Swapping residues in a minibinder against a STAS domain-containing protein

The target is a STAS domain-containing protein from Gammaproteobacteria: MSLELVEPGHFKLSGIINFETAPVIELQGRKLLESTSEDRWEISLRGVSQADSSALSVCLSWVRLAREHNKSICFSSMPVKLKALAQVCGIQGLINSVSCLAE

The starting binder is: NLQEIIRRLFRHKDSEFAIMEMLVFFPGLAEEFPEYREELEEAAKIFRKVLIEGRKLTKKERKKIRKLLKKVGFDIEDEEEQ

The predicted pose of the binder on its target:
């Protein structure tokens, strides 16, 4: 499963994200996000059961999309493993800046 | 499956996924090849900048990265593009 609208401005990302699924997930989520009228995109990763570095790429793509459309975006419930990967990649600061909660 | 990641980095339109995965591998490469640690760290900075900006690698950046990957023993793809 991919990105779903839960309530206005609130989305849930679900399922398995890897190199094979991530391009489709990114594109489908992009279309959903662009179709909404809300100025704030809050995306929960609570439903993500497996993820690799491609999940970070999907998140960054949507960060860039939000900026292109002058929307705010944040991510919540990011798995600890994915946060650890962000640190390994040296982008923990960027990921922290788009967390829905304070660092 | 690093060879496939390198192929995606230079050939496929979804190169940002490959760039992110290379960042995962770079600390291990720096441990294995400490004589190239500074070059690997510079390459990692380039990759992060590209991801943040949402752009492609420049010709200069691609050449630099390709040379570095050859030095650490990966298959060379610049001649194969013709």

Every structure and outcome here comes from computation, and none from measurement.

Could F17H give the starting binder a tighter hold on the target? No, the predicted hold is far looser. F17, in the binder's second helix, lies against target F19, A22, P23, S54 and S57. With histidine, the binder finds no reliable placement, so there are no new contacts to compare. A smaller, more polar ring probably suits this largely nonpolar patch poorly.

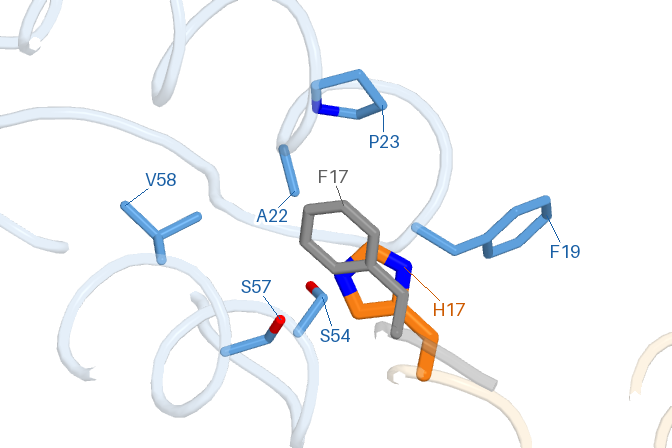
F17H beside target F19, A22, P23, S54 and S57, with the old side chain gray, the new one orange and target residues blue. In every panel, a dashed line is a polar contact in that particular model; the text counts only contacts that most of the models share.

Should I expect R48M to boost binding? No, expect a steep decline. R48, in the binder's third helix, hydrogen-bonds to the backbone of target C89 and rests against G90 and I91. The methionine side chain is long and flexible but cannot donate that bond, which may be why this mutant has no dependable docked structure.

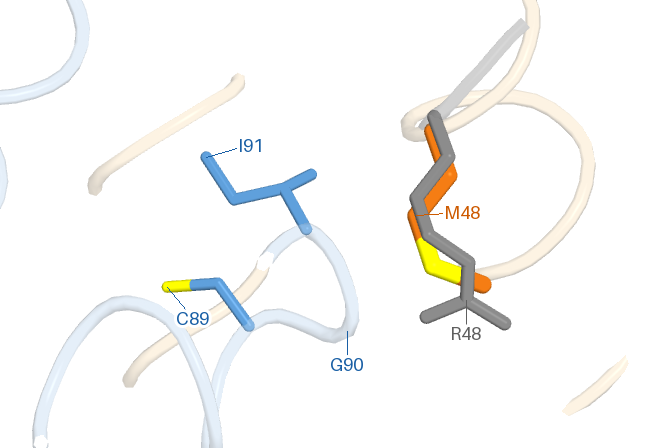
R48M shown with target C89, G90 and I91.

Is binding to the target worse or better with F17S? Much worse, by prediction. Serine hydrogen-bonds to target S53 but gives up the ring's packing around F19, A22 and P23. Elsewhere, binder L51 gains contact with target I91 as M20 loses it, binder P27 leaves target V88, and binder R48 loses its bond to target C89. The new hydrogen bond seems a poor trade for broad nonpolar contact.

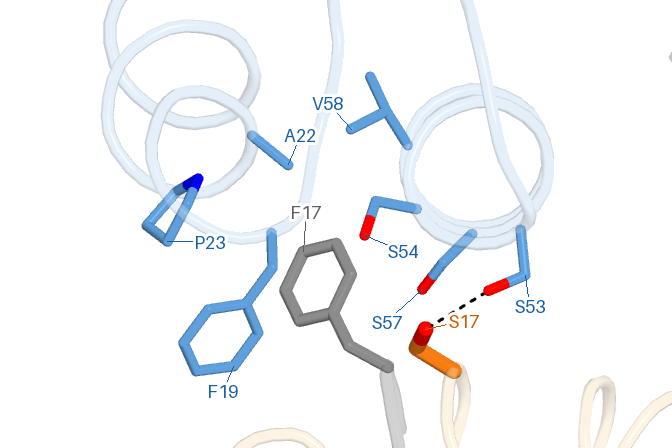
F17S among target F19, A22, P23, S53, S54 and S57.

Does L23V leave the target bound more firmly than the running best does? No, far less firmly in the prediction. L23, in the binder's second helix, touches target C89, whereas the mutant cannot be placed with confidence. Valine is shorter than leucine and branches next to the backbone, so it may both fall short of the cysteine and sit less comfortably in a helix.

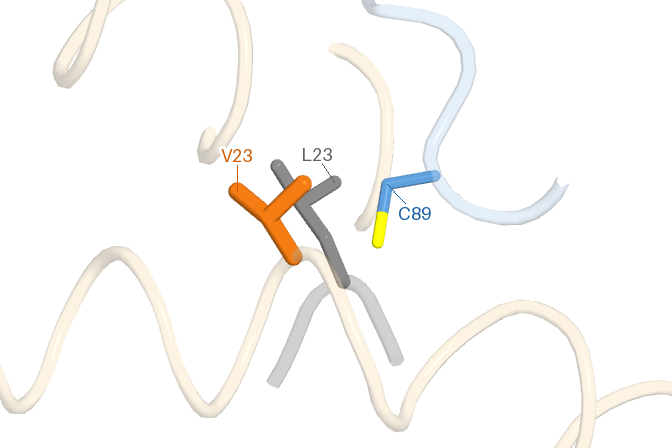
L23V next to target C89.

Is binding increased, decreased or unchanged by F10W? Predicted binding is increased. Neither phenylalanine nor tryptophan makes a lasting target contact from this position in the binder's first helix, so the contacts do not explain the gain. The larger ring might improve the binder's own packing, but that is conjecture. F10W is carried forward in the new running best.

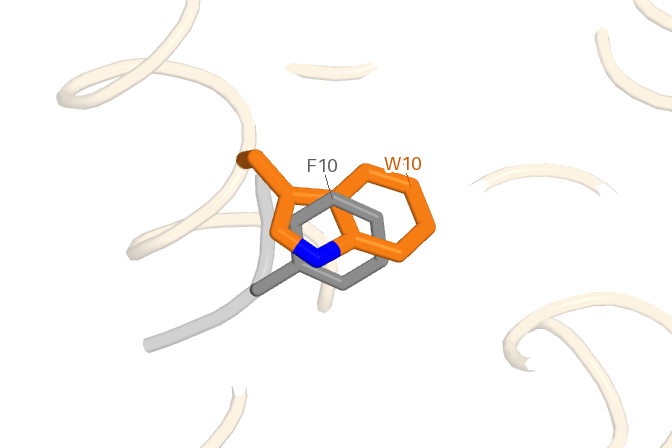
F10W with the old binder overlaid on the new pose and no target residue near enough to draw.

Should the E21F mutant bind the target worse than the running best? Yes, it is expected to bind far worse. E21, in the binder's second helix, only grazes target S53, yet phenylalanine leaves the binder without a convincing placement. So light a contact hardly explains the loss. Perhaps a bulky nonpolar ring fits badly beside the serine.

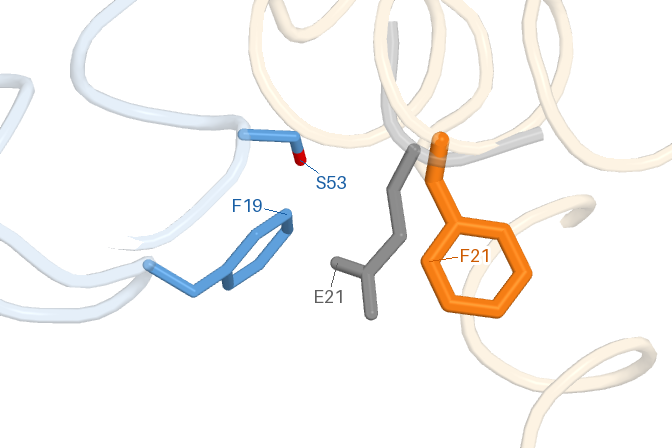
E21F overlaid on the earlier design's pose, near target F19 and S53.

Could M20L tighten the binder's hold? No, the modelled hold is much looser. M20, in the binder's second helix, meets target S53, L56, C89 and I91. Leucine keeps L56 and C89 and adds S57, but loses S53 and I91. Although binder E16 gains a hydrogen bond to target S57, binder F17 comes away from target A22, P23 and S57. Leucine's forked shape may shift the helix enough to unseat that ring.

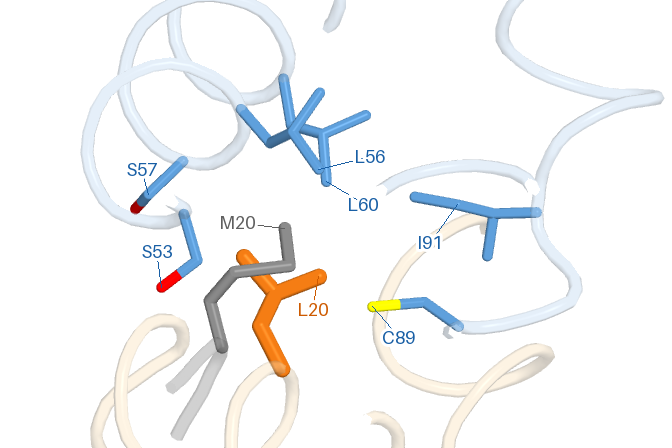
M20L with target S53, L56, S57, C89 and I91.

Should I expect a boost in binding from M20P? Yes, a boost is predicted. Proline gives up methionine's reach to target C89 and I91 and sits against S53, L56 and S57. Binder H12 and S15 now meet target F19, although binder F17 loses target S54, R48 loses target I91, and E16 comes near the like-charged target E26. Proline often disrupts helices but is better tolerated near their start, as here, and its compact ring may let the binder settle toward F19. M20P joins F10W in the running best.

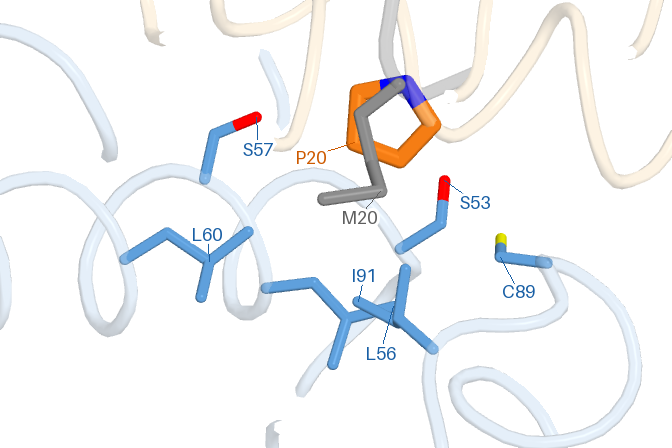
M20P with target S53, L56, S57, C89 and I91.

Is binding worse or better with R48L? Worse, as computed. Arginine bonds to the backbone of target C89 and lies against G90, while leucine only brushes C89 and I91. Binder E21 and V24 gain contacts, but binder S15 leaves target F19 and binder E16 loses a salt bridge to target R64. Taken with R48M, this suggests that position 48 needs a hydrogen-bond donor able to reach the target backbone.

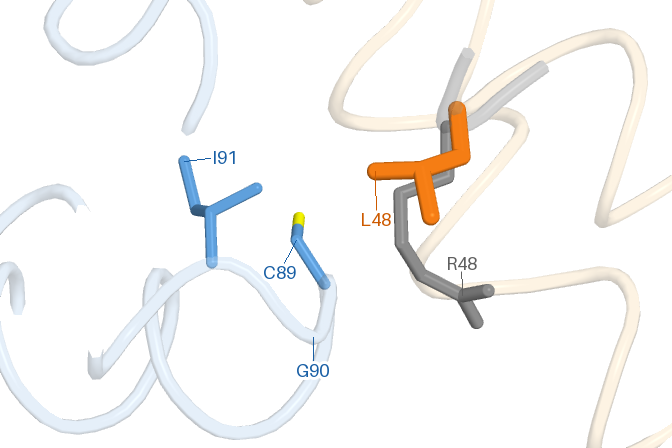
R48L shown with target C89, G90 and I91.

Is the target held more firmly with F17K than by the running best? No, it is predicted to be held much less firmly. Binder F17 now covers target F19, A22, P23, E26, S57 and V58. Lysine reaches only F19, A22 and S54, and forms no salt bridge with E26. Binder S15 also loses target F19, and binder P20 loses target L56. A flexible, charged chain appears unable to replace a flat nonpolar face.

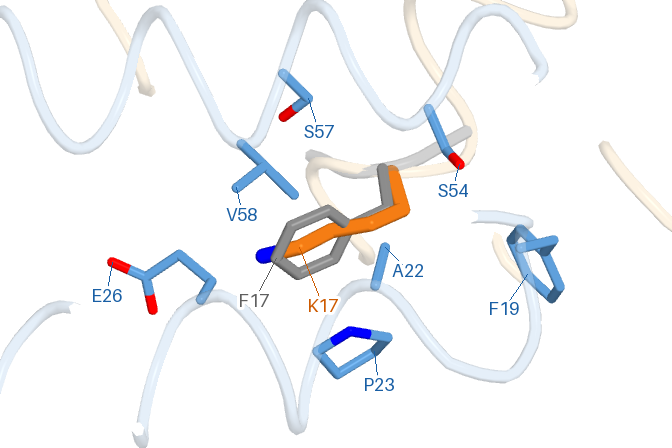
F17K among target F19, A22, P23, E26, S54, S57 and V58.

Does L9V increase binding, decrease it or leave it unchanged? It decreases predicted binding. Neither residue keeps a steady contact with the target from this site in the binder's first helix, and a new contact between binder V24 and target V88 does not account for a decline. The cause may lie within the binder, since valine fills less space and favors helices less than leucine does.

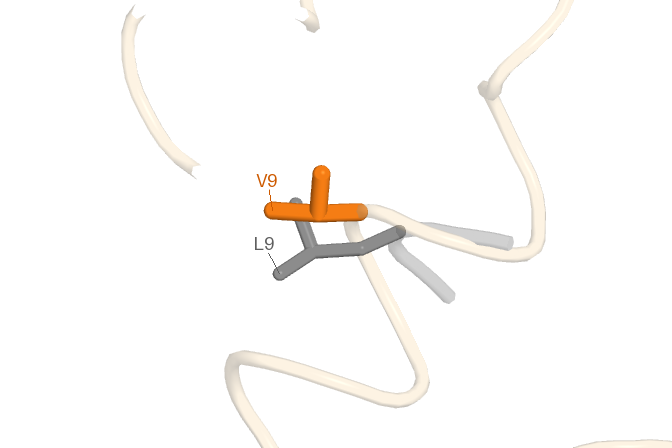
L9V, with no target residue close enough to be shown.

Would the F17P mutant bind worse than the running best? Yes, far worse in the prediction. Proline retains target F19, A22 and P23 and picks up S54, but lacks phenylalanine's contacts with E26, S57 and V58. Binder S15 parts from target F19, and binder E16 loses its backbone hydrogen bond with target S57. Nonpolar character alone seems insufficient here, and proline may also alter the local backbone.

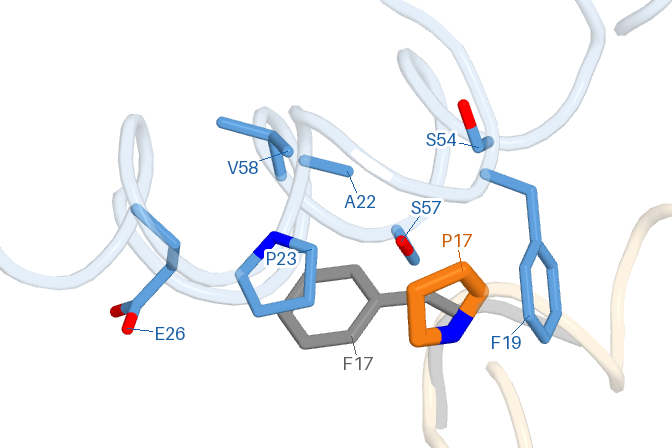
F17P beside target F19, A22, P23, E26, S54, S57 and V58.

Could P20H give the binder a tighter grip? No, the computed grip is far looser. Binder P20 nestles against target S53, L56 and S57, and with histidine no trustworthy complex emerges. Since leucine also fares badly where methionine is tolerated, shape may matter most: the site seems to accept a compact proline or a pliable, unbranched chain more readily than a wide, projecting group.

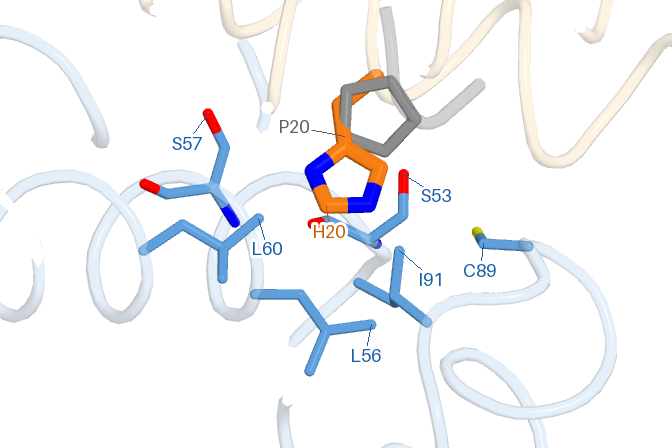
P20H with target S53, L56, S57, L60, C89 and I91.

Should I expect P27K to improve binding? Yes, expect an improvement. P27, further along the binder's second helix, has no persistent target contact in the running best, while lysine lies against target V88. Binder V24 also meets V88, binder R48 bonds to the backbone of target G90, and binder I52 gains a backbone hydrogen bond with target R64. Lysine's hydrocarbon stem suits a valine neighbor, and removing proline may also relax the helix, but this swap cannot separate those effects. P27K is kept alongside F10W and M20P.

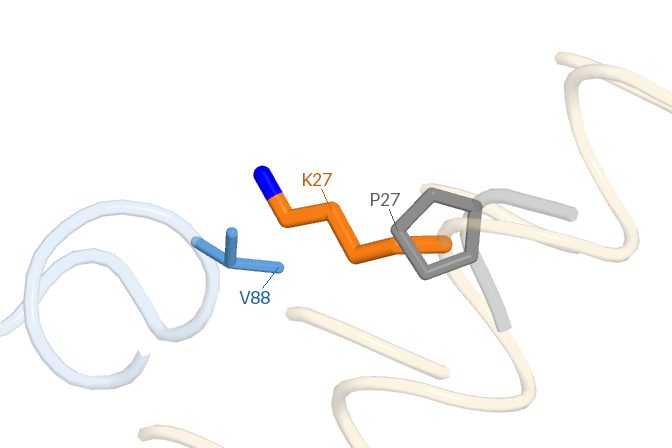
P27K next to target V88.

Is binding worse or better with F17H on this running best? Predicted binding is worse. Histidine keeps target A22, P23, E26, S57 and V58 and hydrogen-bonds to S57, but loses F19. Binder L9 meets target F19 as S15 leaves it, and among other shifts binder V24 loses target V88. The penalty is milder than in the starting binder, perhaps because the rest of the interface now offers more support, but the polar ring still seems the poorer match.

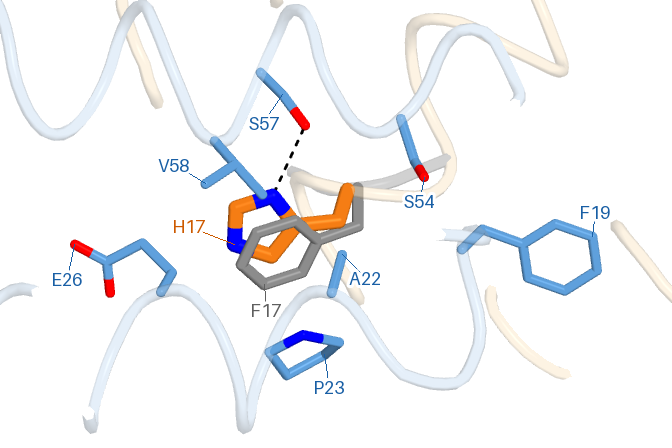
F17H among target F19, A22, P23, E26, S57 and V58.

Does H12I leave the target bound more firmly? No, about as firmly, by prediction. At this site in the binder's first helix, histidine and isoleucine both lean on target F19, and no other contact changes. That contact apparently requires neither a ring nor a polar group. The running best keeps H12.

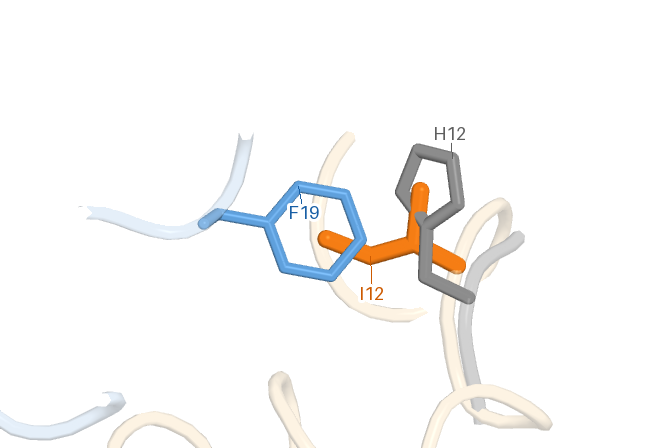
H12I beside target F19.

Is binding increased, decreased or unchanged with F17A? Modelled binding is decreased. Alanine still touches target F19 and P23 but loses A22, E26, S57 and V58. Binder E16 also loses its backbone hydrogen bond with target S57, and binder I52 leaves target L94. A methyl group is probably too small to cover the patch, and the running best keeps F17.

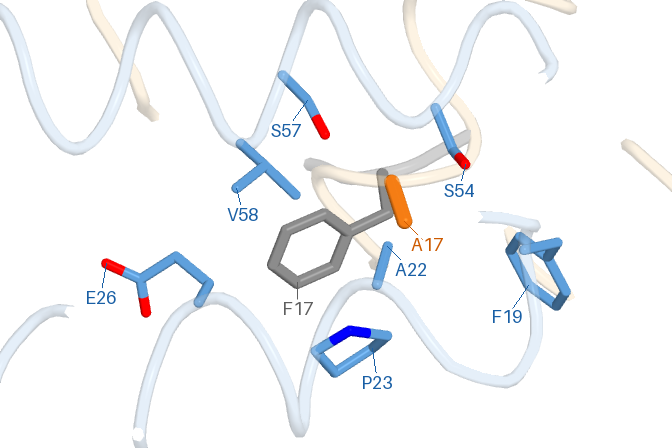
F17A with target F19, A22, P23, E26, S57 and V58.

The best design overall is F10W/M20P/P27K, which has a confidently modelled interface and is predicted to bind far better than the start: NLQEIIRRLWRHKDSEFAIPEMLVFFKGLAEEFPEYREELEEAAKIFRKVLIEGRKLTKKERKKIRKLLKKVGFDIEDEEEQ

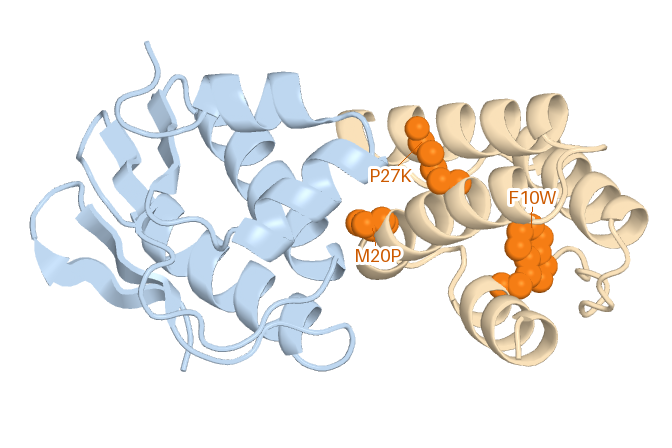
The whole final complex, with the target pale blue, the binder pale orange and the side chains of F10W/M20P/P27K as orange spheres.

The predictions favor a binder whose second helix lays a large nonpolar ring, F17, across target F19, A22, P23, E26, S57 and V58. Along that helix, they favor a compact proline at 20 against target S53, L56 and S57, leucine at 23 against target C89, and lysine at 27 joining V24 on target V88. From the third helix, they prefer arginine at 48 to bond with the target backbone around C89 and G90. Binder L51 and I52 add packing on target I91 and backbone hydrogen bonds with target R64, though no swap tests them. In the first helix, position 12 accepts histidine or isoleucine against target F19, while W10 and L9 are preferred despite making no steady target contact.

The predictions argue against small, polar or charged residues or proline at binder position 17, leucine or histidine at 20, phenylalanine at 21, valine at 9 or 23, and nonpolar replacements at 48. They also suggest that a new hydrogen bond is unlikely to make up for disturbing the packing of binder F17.